Editing a minibinder against a Bacteroidota sugar phosphate isomerase/epimerase

Our target is a sugar phosphate isomerase/epimerase from Bacteroidota: MKSDFISRRNFLAQSGMTAAAALISSSAFAALAKPRFKMGLQLYTIREAMEKDVAGTLKRVAGLGYQDVETYGFDPAQIGYYGRSAKDFNQLLKDNGLTTASGHYDLFKYLNTPETELLSYVDQCIEGARQLDQKYITWPWLAPEDRNIDKFKLLASRLNTIGARVKKAGLGFAYHNHDFEFIDHGGINGYQIIMRETDPDLVKLQMDMYWIVRAAKKQPVDFFKQQPGRFVMWHIKDMDLKTEDYTELGRGTIDYTKILPDFSMAGMQYYFLEQGGNFRTGDAMDSITENAHFFKRKLRKFL

Our starting design is a three-helix minibinder of 74 residues: MSKNMSPDQKELQKLLDELTPLYIKITSGNDTDEVRDEAEKVREKVKKLYKKSKDKEALLKMVKKWSKEVEALD

Co-folded model of the target and the binder:
């Protein structure tokens, strides 16, 4: 068969030109579609407000149109969050119509401990995550003294051990990158070690888009092509042109109109807006207001 | 202008008028499941109208014009 004889008209018809496709070319009509994904917020963005008033802050978060949150600050002694038990915090989320698909847990504190101590902490994380109906436990960070090749290999081994335990409990497990994974160590970096030496069925990846663009010397799509389906969660952050610091969505240089359409190849299931600092007015609540507004109007339609 | 509209164009304009306040709610921070469900009901009526109409080109032009107009409200 000669594929160059397939008519252009038949190919375009087979590629799915429908009445819905024609109408979706009108951006406001497309924006009205029920979204595939909840708009999420990493609560660390508003940590100052959370310290002052958890209940009031979550009510404001929900009022801005955020539907999902990612937790930080898990208390293993209480199996709790933000001064509340997991049960009470879950009720507070429900009262505000919020879900929580992922939590950042301080697993990095146990990189160098006996495996029994690591797994004891993991079991506490699992208990908290189950009470919140979270889907993912996420490893969020690595201490500076552990940022070398030998420690990245140890990390990969620990990630597989945790992933197996978490998967057995019916949850997902992910690793969240920063910039330090991309530092070159004689022709290899920590992110390459993580991607190559962890089992993708046990260890998923949460891609921080700001840190990838800033440090990886590759585009997000290059990683998606390398390991399709593995980048199950995204942090969506913008980068100031002049300083390369955090900034509000739409004020920076990261063109999410080119990144968001790749969600299917990446395997994205959840995403979270985040801004680590450099709040334009000094108040993080103003930044998440602006970020939600920009995302809903300009970016969400690409998902 | 409305006196020169076909029946399908008149029906579409009514549906677009229903979508406008829903669009405003969604983009102004009142993006609830209830608002999205109502918007989906009206969107389905638009899709059905477009699919069955002999005025497809005219209807698409109206939706594009409406889209530009409501985005200008942002």
């Amino acid at each position: 068969m000669k594929s160059d004889f397939i008519s252009r008209r038949n190919f375009l018809a087979q590629s799915g030109m429908t009445a819905a496709a024609a109408l979706i070319s009108s951006s406001a009509f497309a924006a009205l579609a029920k979204p595939r994904f909840k708009m999420g917020l990493q609560l660390y963005t508003i940590r100052e407000a959370m310290e002052k008033d958890v209940a009031g802050t979550l009510k404001r978060v929900a009022g801005l149109g955020y539907q999902d949150v990612e937790t930080y600050g898990f208390d293993p002694a209480q199996i709790g969050y933000y001064g509340r038990s997991a049960k009470d915090f879950n009720q507070l989320l429900k009262d505000n119509g919020l879900t929580t698909a992922s939590g950042h847990y301080d697993l990095f504190k146990y990189l160098n401990t006996p495996e029994t101590e690591l797994l004891s902490y993991v079991d506490q994380c699992i208990e908290g995550a189950r009470q919140l109906d979270q889907k993912y436990i996420t490893w969020p960070w690595l201490a500076p003294e552990d940022r070398n090749i030998d420690k990245f290999k140890l990390l990969a081994s620990r990630l597989n051990t945790i992933g197996a335990r978490v998967k057995k409990a019916g949850l997902g497990f992910a690793y969240h990158n920063h910039d330090f994974e991309f530092i070159d160590h004689g022709g290899i970096n920590g992110y390459q070690i993580i991607m190559r030496e962890t089992d993708p069925d046990l260890v998923k990846l949460q891609m921080d888009m700001y840190w990838i663009v800033r440090a990886a010397k590759k585009q997000p799509v290059d990683f998606f092509k390398q390991q399709p389906g593995r980048f199950v969660m995204w942090h969506i952050k913008d980068m100031d042109l002049k300083t390369e610091d955090y900034t509000e969505l739409g004020r920076g240089t990261i063109d999410y109109t080119k990144i968001l359409p790749d969600f299917s190849m990446a395997g994205m299931q959840y995403y979270f807006l985040e801004q680590g600092g450099n709040f334009r007015t000094g108040d993080a609540m103003d930044s998440i207001t602006e970020n939600a507004h920009f995302f809903k109007r300009k970016l969400r339609k690409f998902l | 202008m409305s006196k020169n509209m076909s029946p399908d164009q008149k029906e579409l304009q009514k549906l677009l008028d229903e979508l406008t306040p829903l669009y405003i709610k969604i983009t102004s921070g009142n993006d609830t499941d209830e608002v999205r469900d109502e918007a989906e009901k009206v969107r389905e009526k638009v899709k059905k109208l477009y699919k069955k109409s002999k005025d497809k080109e005219a209807l698409l032009k109206m939706v594009k014009k409406w889209s530009k107009e409501v985005e200008a409200l942002d």

Every structure here is a model, and every binding outcome is predicted rather than measured.

The site has two parts. A largely hydrophobic stretch of the target presents Leu23, Phe29 and Leu32 to the binder's helices. Beside it lies a basic patch, with target Lys34, Lys296, Arg297 and Arg300, near the loop after the binder's first helix. Each mutant is made from, and compared with, the best design so far.

We begin with L19A, R43W, K64Q and E71I. With these included, the binder is expected to underperform the starting design. Originally, binder Leu19 and Arg43 lie against target Phe29 and Leu32, Glu71 hydrogen-bonds to target Ser27, and Lys64 is peripheral. The mutant cannot be placed reliably, so its contacts offer no explanation.

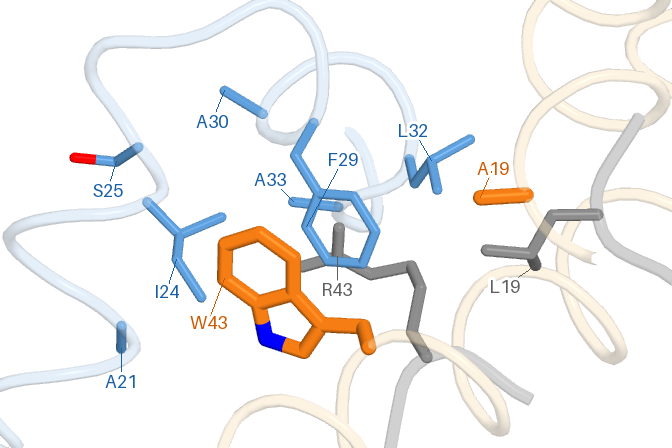
R43W and L19A near target Phe29 and Leu32, with old side chains gray, new ones orange and target residues blue. Throughout, dashed lines are the polar contacts of just the one model drawn; the discussion ignores those that don't recur across predictions.

Next come Y23R, R43V, V63E and S67R. This mutant's predicted binding falls far below the starting design's, again without a trustworthy pose. Binder Tyr23, Val63 and Ser67 normally fit along the target between Leu23 and Leu32. Burying charges there is plausibly costly, though the loss of binder Arg43 may also matter.

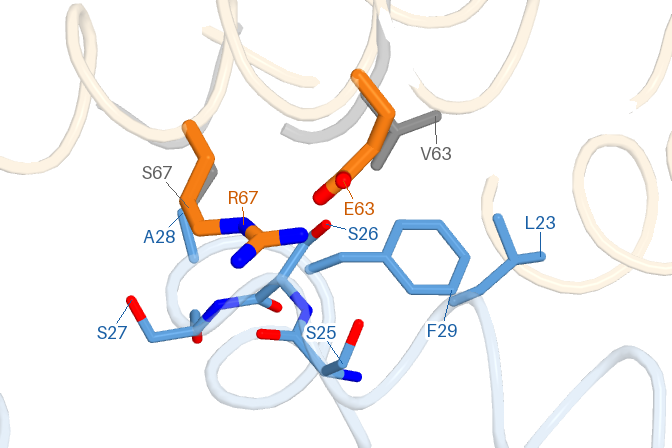
S67R and V63E, overlaid on the earlier pose, near target Leu23, Ser26 and Phe29.

For T27Q, R36Y, V46I and K47I, predicted affinity goes up. Binder Arg36 hydrogen-bonds to the target backbone but sits near the like charge of target Arg300. Tyr36 instead hydrogen-bonds to that arginine and lies along target Leu32 through Pro35. Both new isoleucines meet target Phe29, while Gln27 gives up a backbone hydrogen bond to target Arg297. Relief of repulsion may contribute, but no edit is isolated. We carry all four forward.

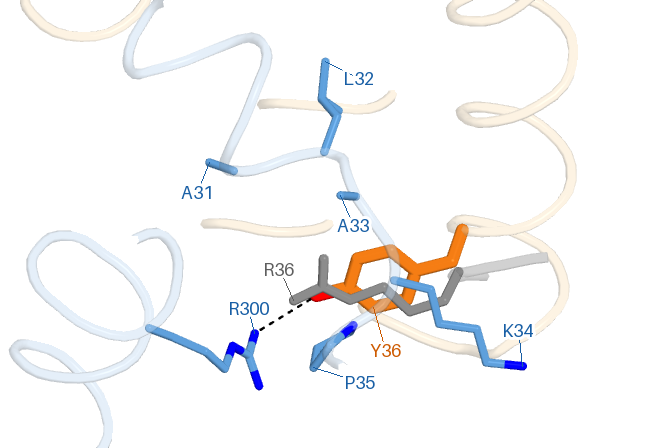
R36Y beside target Ala31 through Pro35 and Arg300.

The predicted outcome for Y36V, against this new design, is a loss. Valine keeps none of the tyrosine's steady contacts, and binder Ala39 comes off target Leu32. Since valine is also uncharged, the position appears to need reach as well as freedom from repulsion.

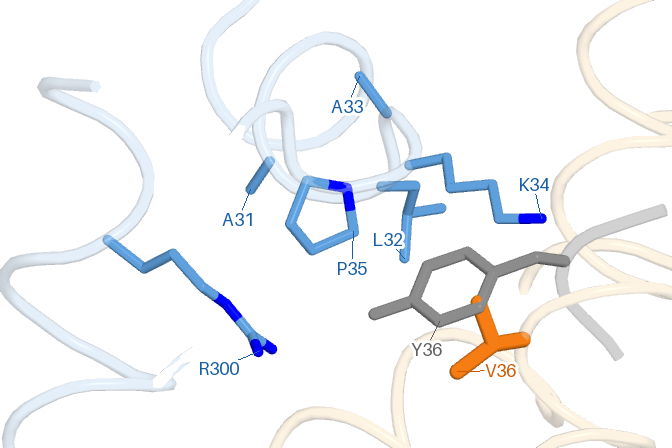
Y36V beside target Leu32, Lys34, Pro35 and Arg300.

K51L, by the prediction, makes the design bind no differently. Lysine and leucine both rest on target Ala19, suggesting that either hydrocarbon chain serves. We keep Lys51.

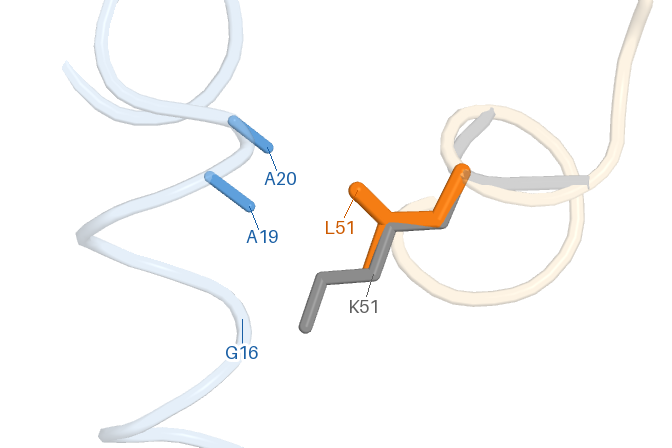
K51L near target Gly16, Ala19 and Ala20, with the old binder overlaid on the new pose.

With I47Y included, the binder is expected to track the best design so far closely. Isoleucine touches target Phe29, and tyrosine adds target Ala19, Ala20 and Leu23. However, binder Tyr23 loses target Leu32, which may offset the extra packing. Ile47 stays.

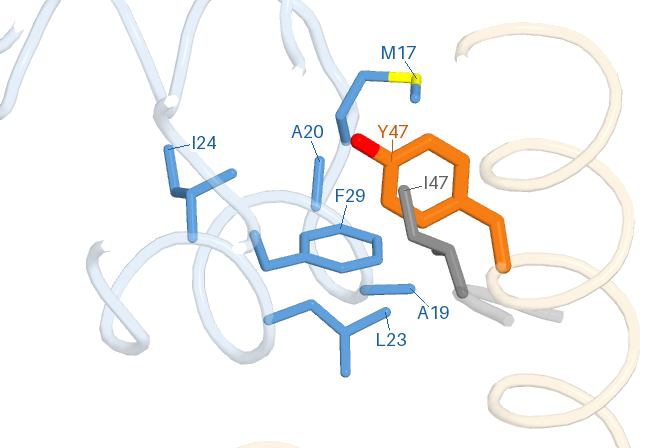
I47Y among target Ala19, Ala20, Leu23 and Phe29.

The K64H mutant's modelled binding parallels the best design so far. Where lysine only grazes target Ser26, histidine leans on it and hydrogen-bonds to target Ser25. Meanwhile, binder Glu71 loses a salt bridge to target Lys301. A new hydrogen bond need not be a net gain, and we retain Lys64.

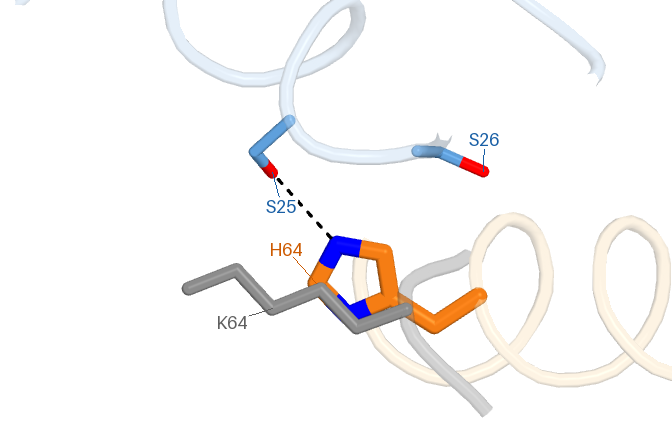
K64H beside target Ser25 and Ser26.

Now take Y36Q, D37Q, R43F and I46W. Predicted affinity drops steeply, and no dependable pose emerges. Binder Asp37 has little contact to lose, but the useful Tyr36 ring goes, as does the hydrogen bond from Arg43 to the backbone of target Phe29. Two large aromatics might also crowd that phenylalanine.

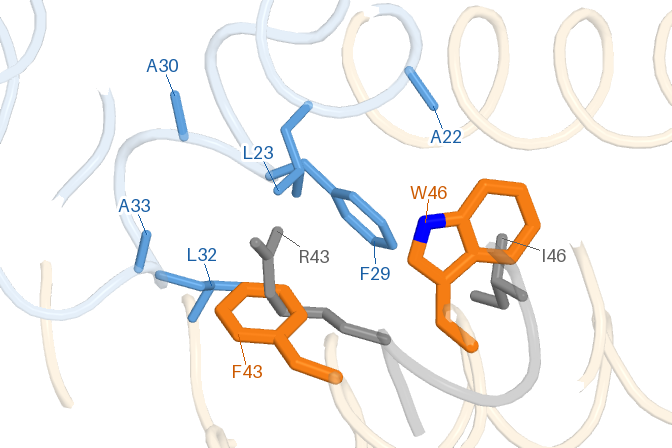
R43F and I46W around target Leu23, Phe29 and Leu32.

The computed outcome for D37N is a wash. Aspartate and asparagine both just brush target Lys34, so this charge seems to matter little here. We keep Asp37.

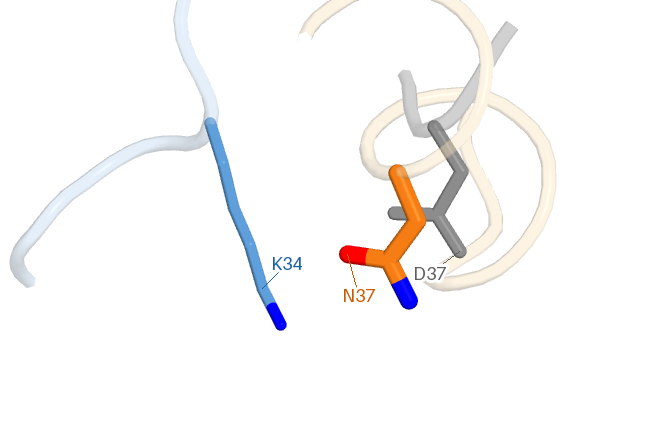
D37N beside target Lys34.

D31Y is predicted to make the design bind far better. In the binder's loop, Asp31 forms a salt bridge with target Arg300. Tyr31 hydrogen-bonds to that arginine, lies against target Lys296 and hydrogen-bonds to the lysine through its backbone. Binder Gly29 adds another backbone bond to Lys296, and binder Asp33 moves from target Lys34 to Arg300 and Gln67.

Binder Tyr36 loses its bond to target Arg300, and binder Glu71 its salt bridge, but a better-seated loop apparently outweighs both. We carry Tyr31 forward.

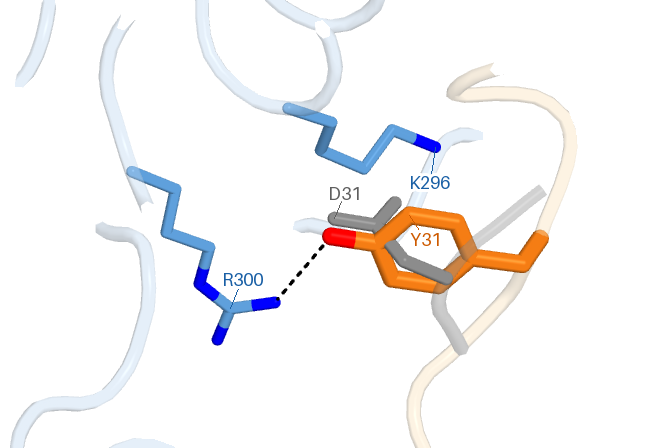
D31Y with target Lys296 and Arg300, the old binder overlaid on the new pose.

With S28Y included, the binder is expected to fall far short of the best design so far. Neither side chain makes much contact, yet binder Gly29 and Tyr31 lose their backbone bonds to target Lys296, and binder Asp33 releases target Gln67. A bulky ring at the end of the first helix may unseat the adjoining loop.

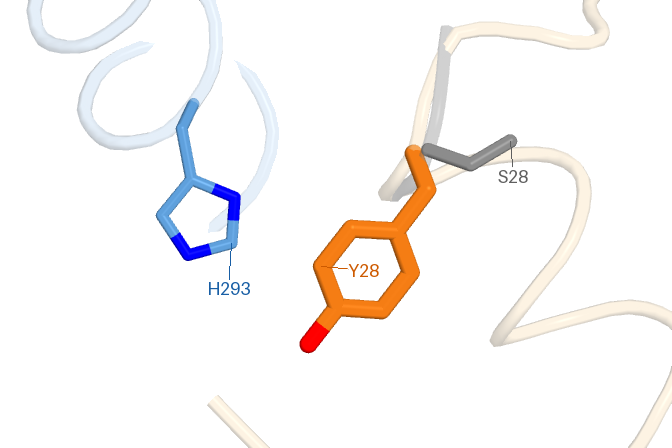
S28Y near target His293, with the old binder overlaid on the new pose.

The mutant with N30S, R43F, K51N and K64Q underperforms in predicted binding. Phe43 still meets target Phe29, but lacks arginine's hydrogen bond and its reach to target Leu32 and Ala33. Ser30 drops a hydrogen bond to target His293, Asn51 only skims target Ala19, and Gln64 has no lasting contact. These losses may add up.

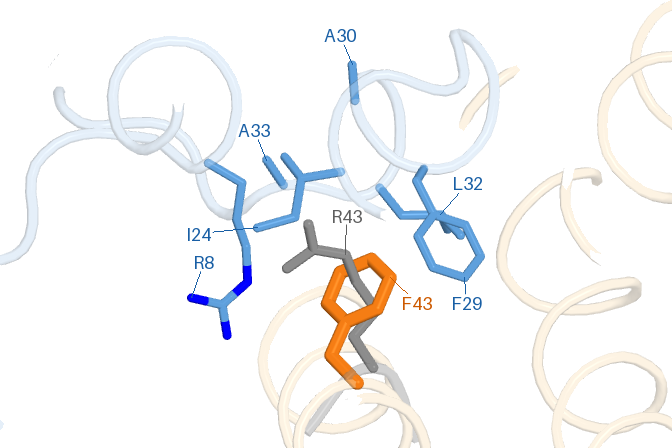
R43F near target Phe29, Leu32 and Ala33.

For L60F, predicted affinity stays about the same. Leucine contacts target Ala22 and Leu23, whereas phenylalanine keeps only Ala22. The ring seems tolerated without adding anything, and Leu60 remains.

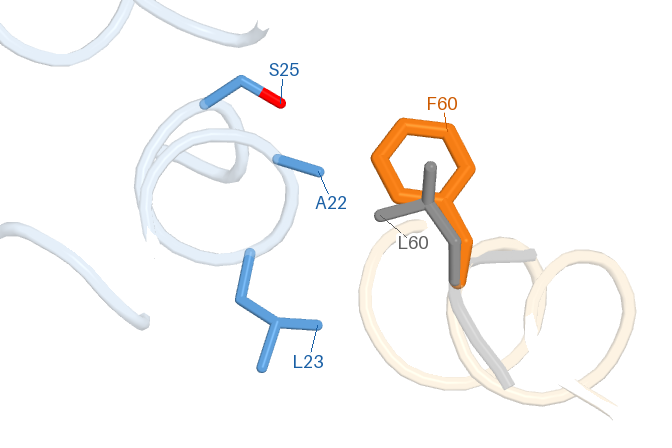
L60F beside target Ala22, Leu23 and Ser25.

The predicted outcome for Y31E, V35N, R43M and S67I is a large loss. The pose shifts. Glu31 pairs with target Arg300, but the loop's backbone bonds to target Lys296 disappear. Met43 and Ile67 still pack against the target, yet cannot make the hydrogen bonds that arginine and serine offer its backbone. Binder position 35 has no steady contact either way.

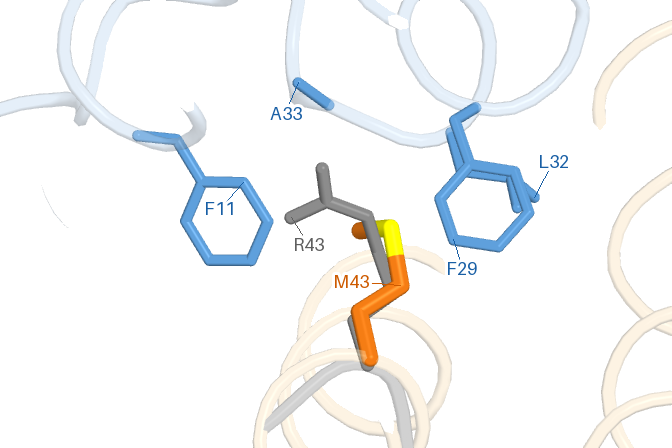
R43M near target Phe11, Phe29 and Leu32, with the old binder overlaid on the new pose.

Together, G29H, Y31E, L60A and E71Q make the design bind far worse in the prediction. His29 hydrogen-bonds to target Lys296, and Glu31 forms salt bridges with target Lys296 and Arg300, replacing the loop's backbone bonds and tyrosine packing. Binder Asp33 leaves target Gln67 and Arg300, while Ala60 and Gln71 hardly reach the target. The new charge pairs apparently cannot cover these losses.

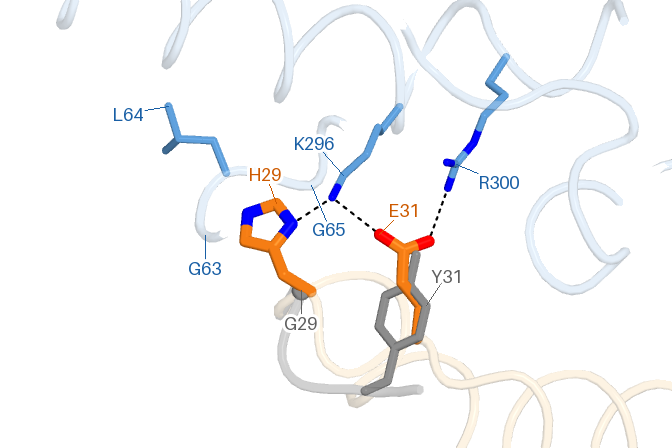
G29H and Y31E near target Leu64, Lys296 and Arg300, with the old binder overlaid on the new pose.

With Q27T, N30D, V63A and S67K included, the binder is expected to underperform. The edited positions keep broadly similar neighbors, although Lys67 lacks serine's hydrogen bond to the backbone of target Ala28. The unedited binder Arg43 also loses hold of target Phe29 and Ala33, so part of the cost may be indirect.

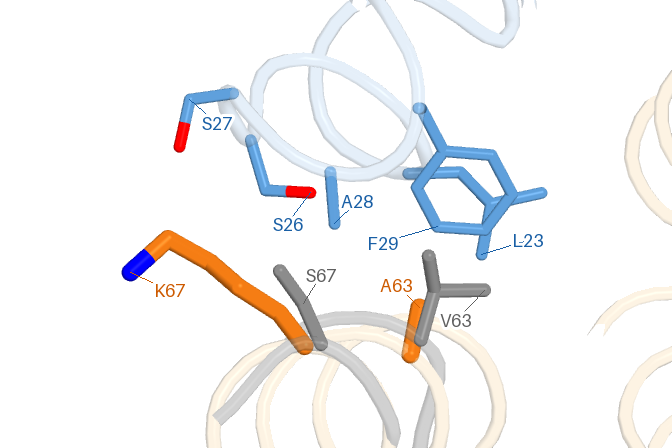
S67K and V63A near target Leu23, Ser26, Ala28 and Phe29.

The mutant with I26N, S28Y, G29E and E71K trails far behind in modelled binding. Asn26 gains a hydrogen bond to the backbone of target Ala31, and Lys71 keeps target Ser27 but loses Ala28. Tyr28 and Glu29 make no steady contact, and the loop's backbone bonds to target Lys296 vanish. This resembles S28Y alone, though the other edits may contribute.

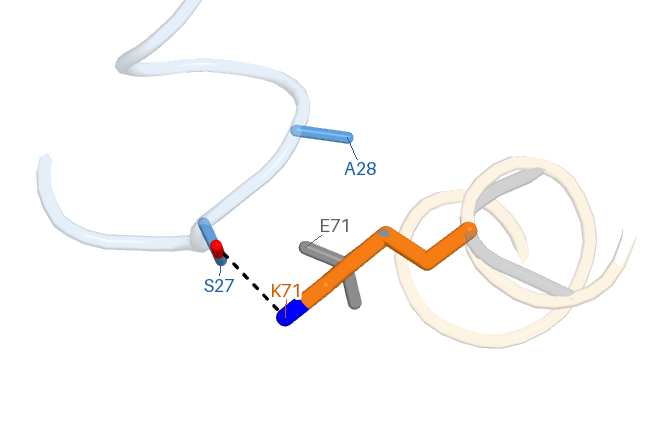
E71K beside target Ser27 and Ala28, with the old binder overlaid on the new pose.

The best design overall carries T27Q, D31Y, R36Y, V46I and K47I, and is predicted to bind far better than the start: MSKNMSPDQKELQKLLDELTPLYIKIQSGNYTDEVYDEAEKVREKIIKLYKKSKDKEALLKMVKKWSKEVEALD

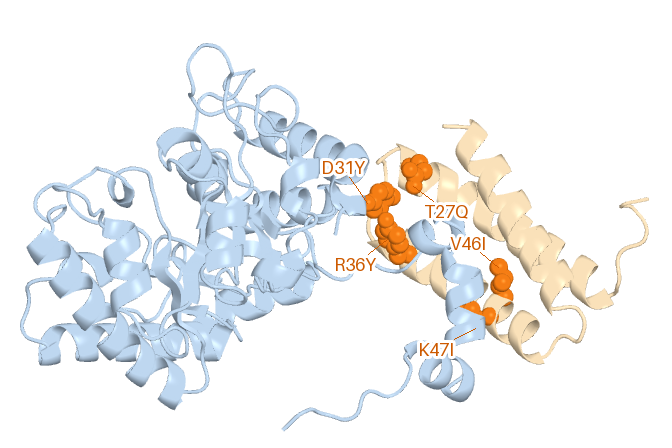
The final complex, with the target pale blue, the binder pale orange and side chains that differ from the start as orange spheres.

So what does this target want? Over its Leu23, Phe29 and Leu32, the predictions favor a hydrophobic face, supplied here by binder Leu19, Tyr23, Ile46, Ile47, Tyr50, Leu60, Val63 and Trp66. They also favor keeping binder Arg43 and Ser67, which hydrogen-bond to the target backbone. Every mutant replacing either fares worse, although neither is changed alone. Larger rings at binder positions 47 and 60 bring no predicted gain.

At the basic patch, the predictions favor tyrosines at binder positions 31 and 36, with the backbone of binder Gly29 and Tyr31 holding target Lys296, and binder Asp33 pairing with target Arg300. They argue against an acid at binder position 31, a short side chain like valine at 36, a bulky ring at 28 and, less certainly, new charges in the hydrophobic face. Even beside so much positive charge, the favored design combines charge pairing with aromatic packing and a well-seated loop.